Redesigning a minibinder against a PEP-CTERM protein

The target was a PEP-CTERM protein-sorting domain-containing protein from Armatimonadota.

Target sequence: MIGGDSVKTLRIAALAVVGGAIASANATWYFSEAAFVAAIAPGYYLETFAGWTYGSPLNGSQLTWSAPGANGYGWDASAAGGLWSNPDALSTNSAFDPVTITMTGNAATAFGARLANSDINGALINGTVTLDIAGIGLQSMATGGGEQFIGWVGGGAITSATMSADDPGVNSWVNIDNVYTGVVPEPATMLALGLGSAVVALRRRVRK

Starting binder: MSEIEKLIEEIENAKDYSKDEVAKLVSAFQRVTRGYLEEHPEGYEIEQAYRNNKNPDDEESKAILQSMKDFLKEVKKLE

Modelled complex:
Amino acid sequence: MIGGDSVKTLRIAALAVVGGAIASANATWYFSEAAFVAAIAPGYYLETFAGWTYGSPLNGSQLTWSAPGANGYGWDASAAGGLWSNPDALSTNSAFDPVTITMTGNAATAFGARLANSDINGALINGTVTLDIAGIGLQSMATGGGEQFIGWVGGGAITSATMSADDPGVNSWVNIDNVYTGVVPEPATMLALGLGSAVVALRRRVRK
Amino acid sequence: MSEIEKLIEEIENAKDYSKDEVAKLVSAFQRVTRGYLEEHPEGYEIEQAYRNNKNPDDEESKAILQSMKDFLKEVKKLE
Repeated sequence: MIGGDSVKTLRIAALAVVGGAIASANATWYFSEAAFVAAIAPGYYLETFAGWTYGSPLNGSQLTWSAPGANGYGWDASAAGGLWSNPDALSTNSAFDPVTITMTGNAATAFGARLANSDINGALINGTVTLDIAGIGLQSMATGGGEQFIGWVGGGAITSATMSADDPGVNSWVNIDNVYTGVVPEPATMLALGLGSAVVALRRRVRK
Repeated sequence: MSEIEKLIEEIENAKDYSKDEVAKLVSAFQRVTRGYLEEHPEGYEIEQAYRNNKNPDDEESKAILQSMKDFLKEVKKLE
């Protein structure tokens, strides 16, 4: 209890109540893009690779690529064998090669992407995709010849995420679309603190 | 005979430079070299050259196949 200051008292009480609820529901994996977006704060960065075509702008000679960024978020993509453009998607030059995305802007506590397996021509094929969030863990999912969304929402800052495609019988290249970076929302906590702080601050200014 | 040696032999005996035949050899190259490219990154350049030439003529196809063969011979020394 911060004694004698009702602004501080209201903030502490509101934060404690909402913080408990948020902590119990907070860190988890998402496999629905819609559910992931609903679970993160507004003002995230979405990269869609719009306008990319096969082998353009990335044609394997680029080991790194810096995303344009938005809303303060940004990242660099890298692959050991070089990066490759699929239609409206990020891929790799070499089969099975992972893509690592490293955060360069504002701290992000949420990361998600549409992942697929592709063949050498950039066509989507069946296989397995993996999202690995550094220091957290990984999820692998069968794609069934299409896109699988995988995302993580947690409380700590994400340094990097690594995405890959594999198949036991055919060569596979990861296909990455709709990359999200953002933060865990605290809408009830921030709303409660904002409203409570404003009300108490107004009351104290009026009496003084 | 190792998979590397088998592929070297297939490339040496190639007489059909059709798009389908070259694609089969490139696909085999990619699977056989999986696990070697991190330590021998020149193989990535061969993959890049192939992917950036959608309609190679016979001489371009021969050049790609020769590069693959040379790489496989170097990697074979490490077996």

All structures and binding effects described here were computed, and none was measured.

The first trial was V22L, and the modelled interaction got much weaker. Position 22, in the binder's second helix, made no consistent contact with the target as either valine or leucine. The larger side chain may have disturbed the binder's own packing, but the contacts did not explain the loss.

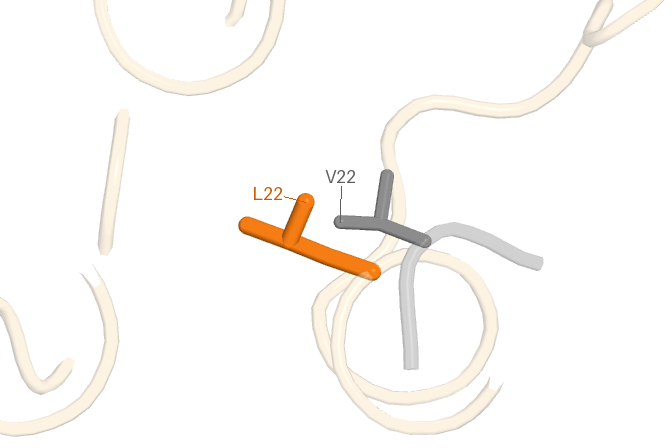
V22L, with no target residue near enough to draw; close-ups show old side chains in gray, new ones in orange and target residues in blue. The close-ups each come from a single predicted structure, whose polar contacts are dashed; the text counts only contacts that most of the models share.

Q30G + R31K, also in the second helix, greatly weakened the modelled interaction. Q30 had hydrogen-bonded to target N171 and rested against W173. R31 had lain along the target's G169 to N171 loop, hydrogen-bonding to N171 and the backbone of P168 and V170. The variant could not be placed reliably. Glycine removes a side chain and lysine offers fewer hydrogen bond donors than arginine, so either could have been responsible.

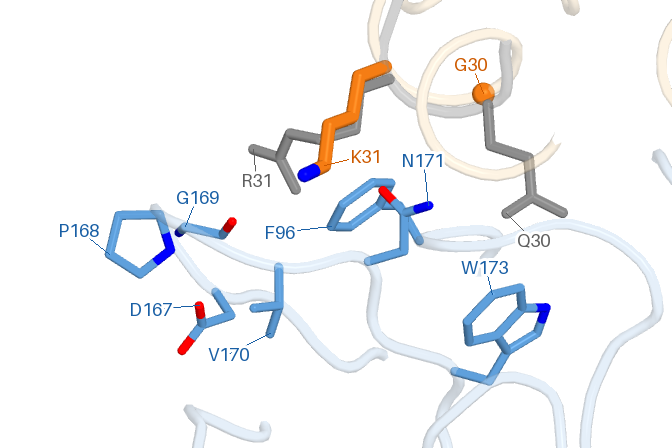
Q30G + R31K overlaid on the earlier pose, near target F96, D167 to N171 and W173.

With R31V alone, the modelled interaction was again far weaker, and no dependable binding pose emerged. A short, branched valine probably could neither reach along that target loop nor replace arginine's hydrogen bonds to it.

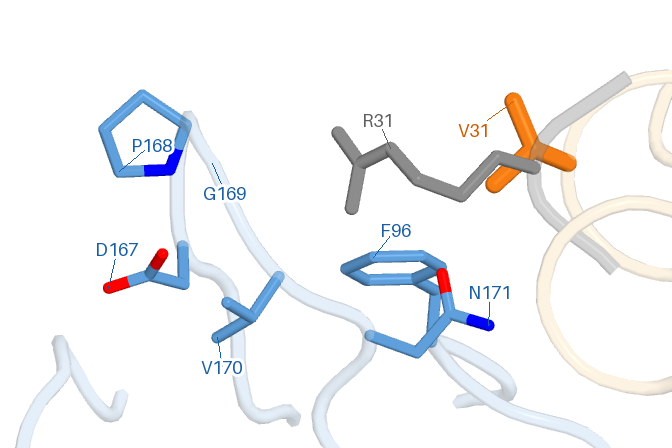
R31V beside target F96 and D167 to N171.

R51I, in the third helix, made the modelled interaction much weaker. R51 had nestled against target W84, I120 and W173 while hydrogen-bonding to Y54 and the backbone of T92, N93 and I120. Isoleucine left the pose uncertain. It is hydrophobic enough for such neighbours, but has nothing to offer the polar groups among them.

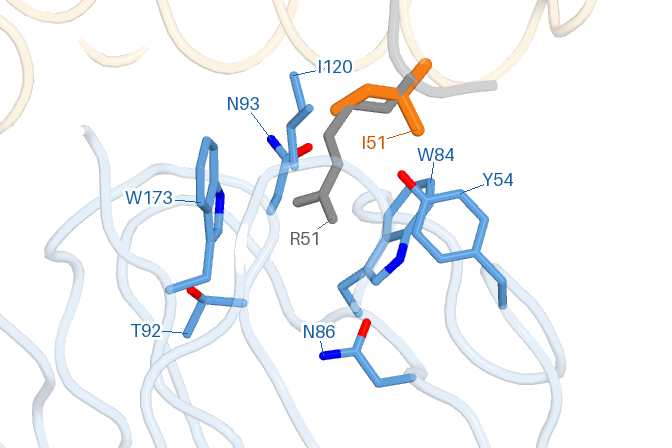
R51I overlaid on the earlier pose, among target Y54, W84, T92, N93, I120 and W173.

Next came L78E, which strengthened the modelled interaction and was carried forward. Neither residue at this position in the fourth helix touched the target consistently. Elsewhere, binder Q48 lost contact with target S61, which hardly explained a gain. Glutamate may simply have suited the end of the binder better.

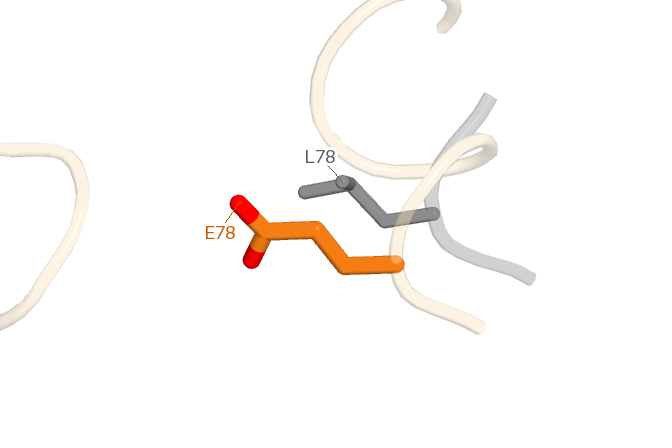
L78E, with no target residue near enough to draw.

Q48G left the modelled interaction far weaker than in the best design so far. From the third helix, Q48 had hydrogen-bonded to the backbone of target N59 and lain against G60 and N93. Glycine only grazed N93, and binder S27 also lost a hydrogen bond to target N171. Losing the side chain's reach, and perhaps some helix stability, was the likely cost.

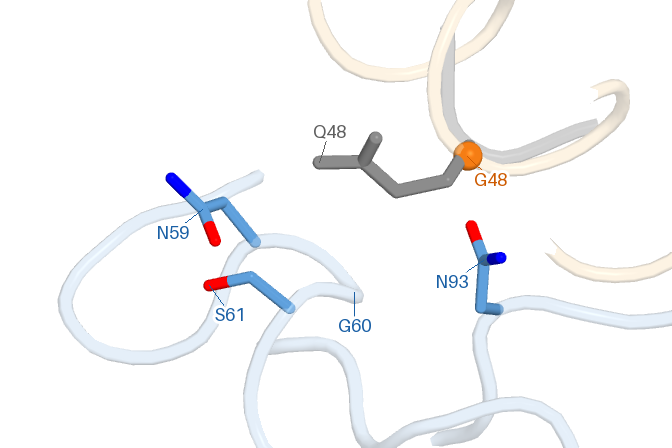
Q48G beside target N59, G60, S61 and N93.

The modelled interaction got much weaker with S27K + R31K. S27, in the second helix, had hydrogen-bonded to target N171 through both side chain and backbone, while R31 held the adjoining loop backbone. No reliable pose remained. Both variants containing R31K had now fared badly, but neither tested it alone.

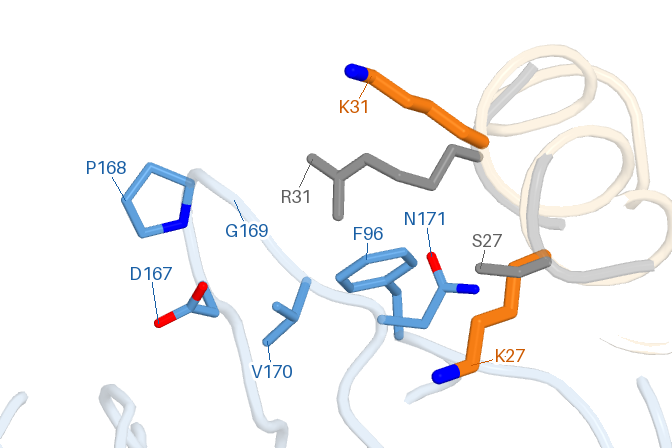
S27K + R31K overlaid on the earlier pose, near target F96 and D167 to N171.

R31Y made the modelled interaction stronger and joined L78E in the best design so far. Arginine's hydrogen bonds to the backbone of target P168 and V170 gave way to one with the G169 backbone, and the residue's own backbone bonded to N171. The ring lay against target F96 and G169 to N171. That broad surface with a polar tip apparently outweighed the loss of binder R34's salt bridge to target D166 and R51's contact with target W173.

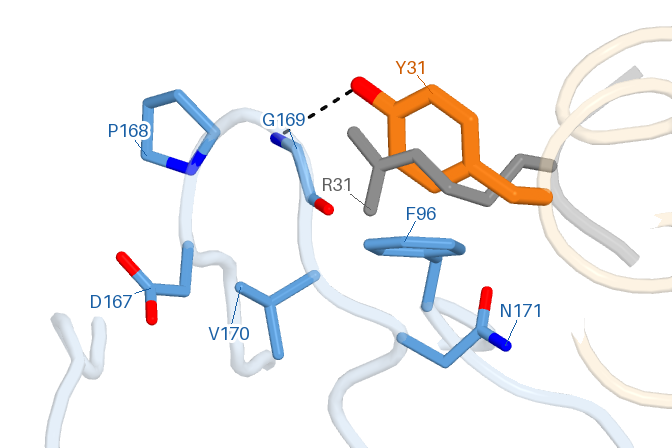
R31Y beside target F96 and D167 to N171.

E47L + R51L produced a far weaker modelled interaction. In the third helix, E47 had touched and hydrogen-bonded to target S94, and R51 had bonded to target Y54 and nearby backbone. Leucine side chains can make none of those bonds, and the pose became uncertain. The earlier R51I result suggested that losing arginine could have been enough.

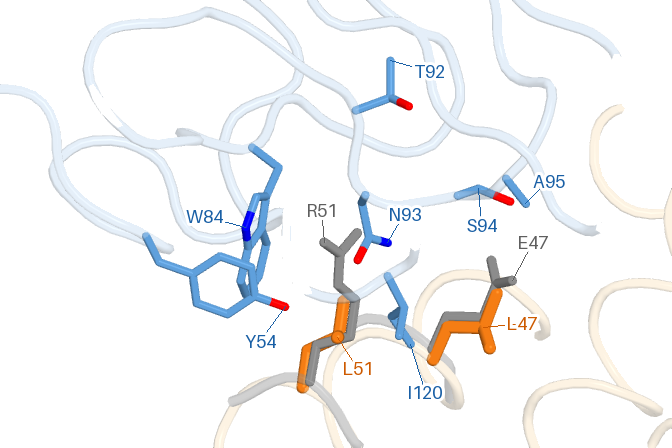
E47L + R51L overlaid on the earlier pose, near target Y54, W84, T92 to A95 and I120.

With Y31F + Q48T, the modelled interaction weakened sharply. F31 kept the ring contacts and added target P168 but, lacking a hydroxyl, made no hydrogen bond to G169. T48 bonded to target N93 but no longer reached N59 or G60. Binder N52 also lost its packing against target N59 and W84, although R34 regained its salt bridge. The blame could not be divided between the changes.

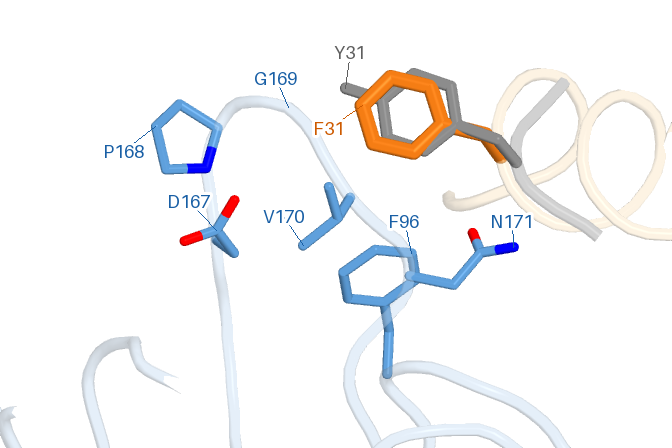
Y31F beside target F96 and D167 to N171.

R34V + N52T also weakened the modelled interaction greatly. At position 34, in a binder loop, valine touched target F96 as arginine had. In the third helix, T52 kept contact with target W84 but lost asparagine's packing and hydrogen bond with N59. Binder Y31 also came away from target G169. These lost links offered a plausible explanation, though neither change was tested separately.

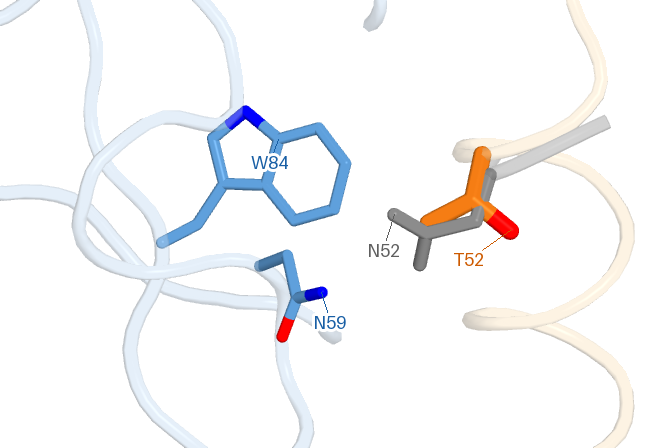
N52T beside target N59 and W84.

Under R51S, the modelled interaction became much weaker, with no trustworthy pose. Serine can hydrogen-bond, but was presumably too short to reach arginine's partners or cover target W84 and I120.

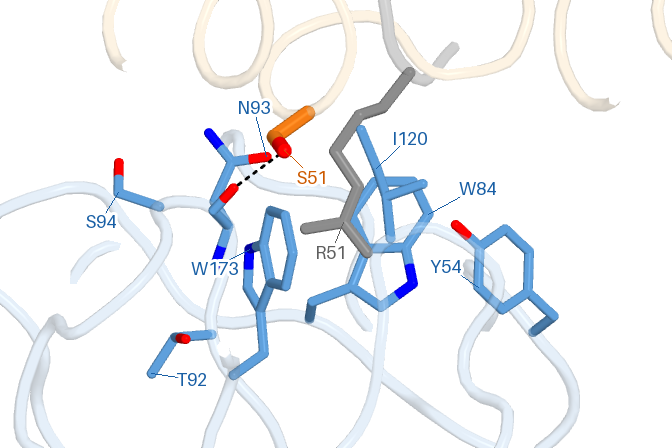
R51S among target Y54, W84, T92 to S94, I120 and W173.

R51H likewise gave a far weaker modelled interaction and an unresolved pose. Histidine offers a flat, polar group, but apparently could not substitute for arginine's length, steady positive charge and spread of donors.

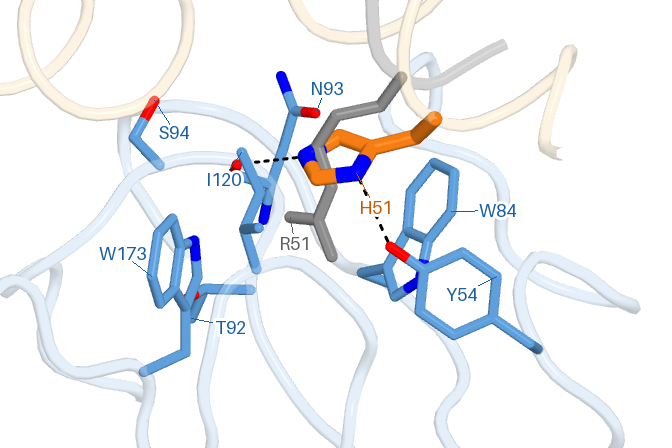
R51H among target Y54, W84, T92 to S94, I120 and W173.

Q30A made the modelled interaction much weaker. Glutamine had rested against target W173, whereas alanine only brushed A95 and N171. Neighbouring binder residues S27 and Y31 lost hydrogen bonds to target N171 and G169, and new contacts elsewhere did not compensate. Position 30 seemed to need enough bulk to seat the helix.

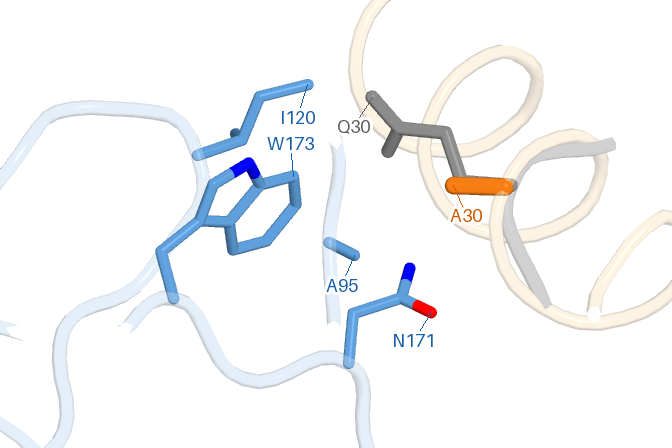
Q30A near target A95, I120, N171 and W173.

The modelled interaction was far weaker after E47D. Aspartate kept the charge and still touched target S94, but lost the hydrogen bond to it. Binder Y44 and Q48 also lost bonds to target N93 and N59. Shortening the side chain by one carbon probably unsettled this face of the third helix.

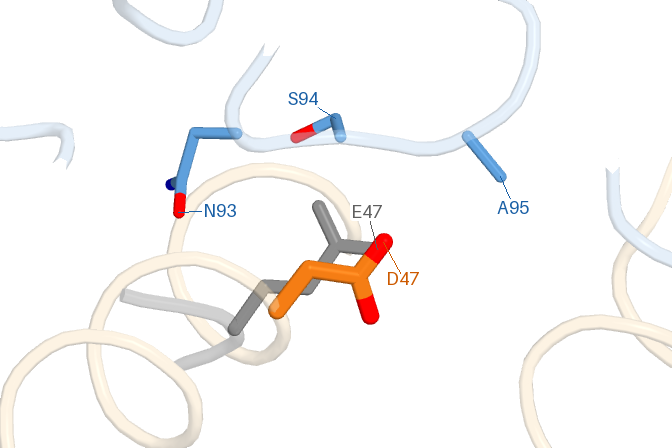
E47D beside target N93, S94 and A95.

Q30F + E47Q strengthened the modelled interaction, and both changes were kept. F30 retained the contact with target W173 and added I120, a natural setting for a hydrophobic ring. Q47 preserved glutamate's length and its hydrogen bond to target S94, without the charge. Binder R51 also regained contact with target W173. The added packing was a plausible reason, but the credit belonged to the pair.

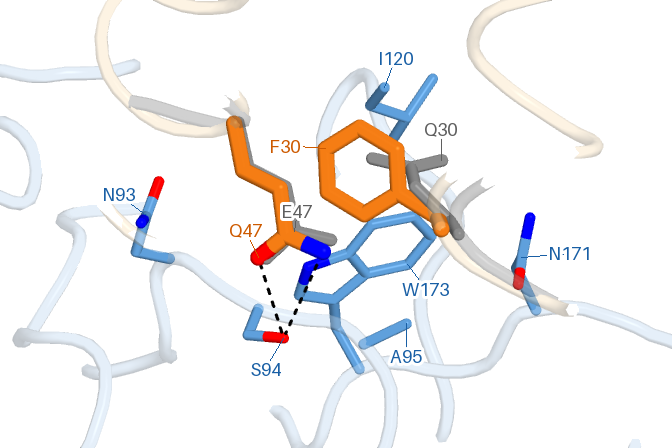
Q30F + E47Q near target N93 to A95, I120, N171 and W173.

R51P made the modelled interaction far weaker and left no convincing pose. Proline removed arginine's hydrogen bonds and its reach toward target W84, I120 and W173, and may also have distorted the third helix.

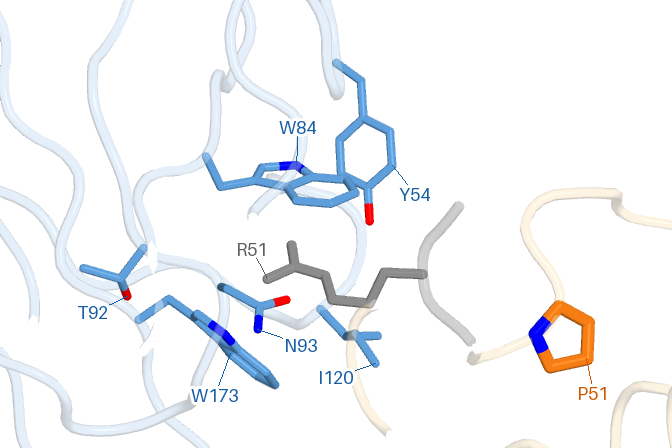
R51P overlaid on the earlier pose, among target Y54, W84, T92, N93, I120 and W173.

The best design overall carried Q30F + R31Y + E47Q + L78E. Its modelled interaction was far stronger than the starting binder's, and its interface was predicted with confidence.

Final binder: MSEIEKLIEEIENAKDYSKDEVAKLVSAFFYVTRGYLEEHPEGYEIQQAYRNNKNPDDEESKAILQSMKDFLKEVKKEE

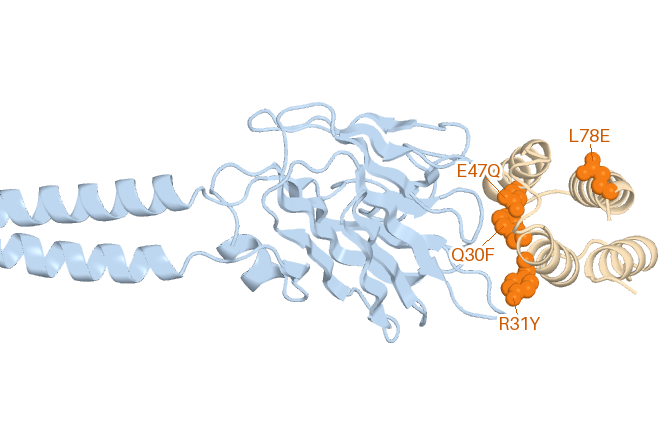
The final complex, with the target pale blue, the binder pale orange and side chains that differ from the start as orange spheres.

For this target, the predictions favored keeping arginine at binder position 51, where it combined packing against target W84, I120 and W173 with hydrogen bonds to Y54 and nearby backbone. Every replacement tried there fared badly. In the second helix, they favored tyrosine at 31, covering target F96 and bonding to the G169 backbone, and a bulky residue at 30 against target W173, with phenylalanine also reaching I120.

Around these, the favored design used polar side chains of the right reach: S27 for target N171, glutamine or glutamate at 47 for target S94, and Q48 and N52 for the target N59 backbone. Binder R34, Y44 and Y50 added contacts with target F96, the A80/G81 loop and I120, though none was changed on its own. Away from the interface, the predictions preferred glutamate at 78 and valine over leucine at 22. Above all, they argued against replacing R51 or shrinking the side chains at 30, 31, 47 and 48.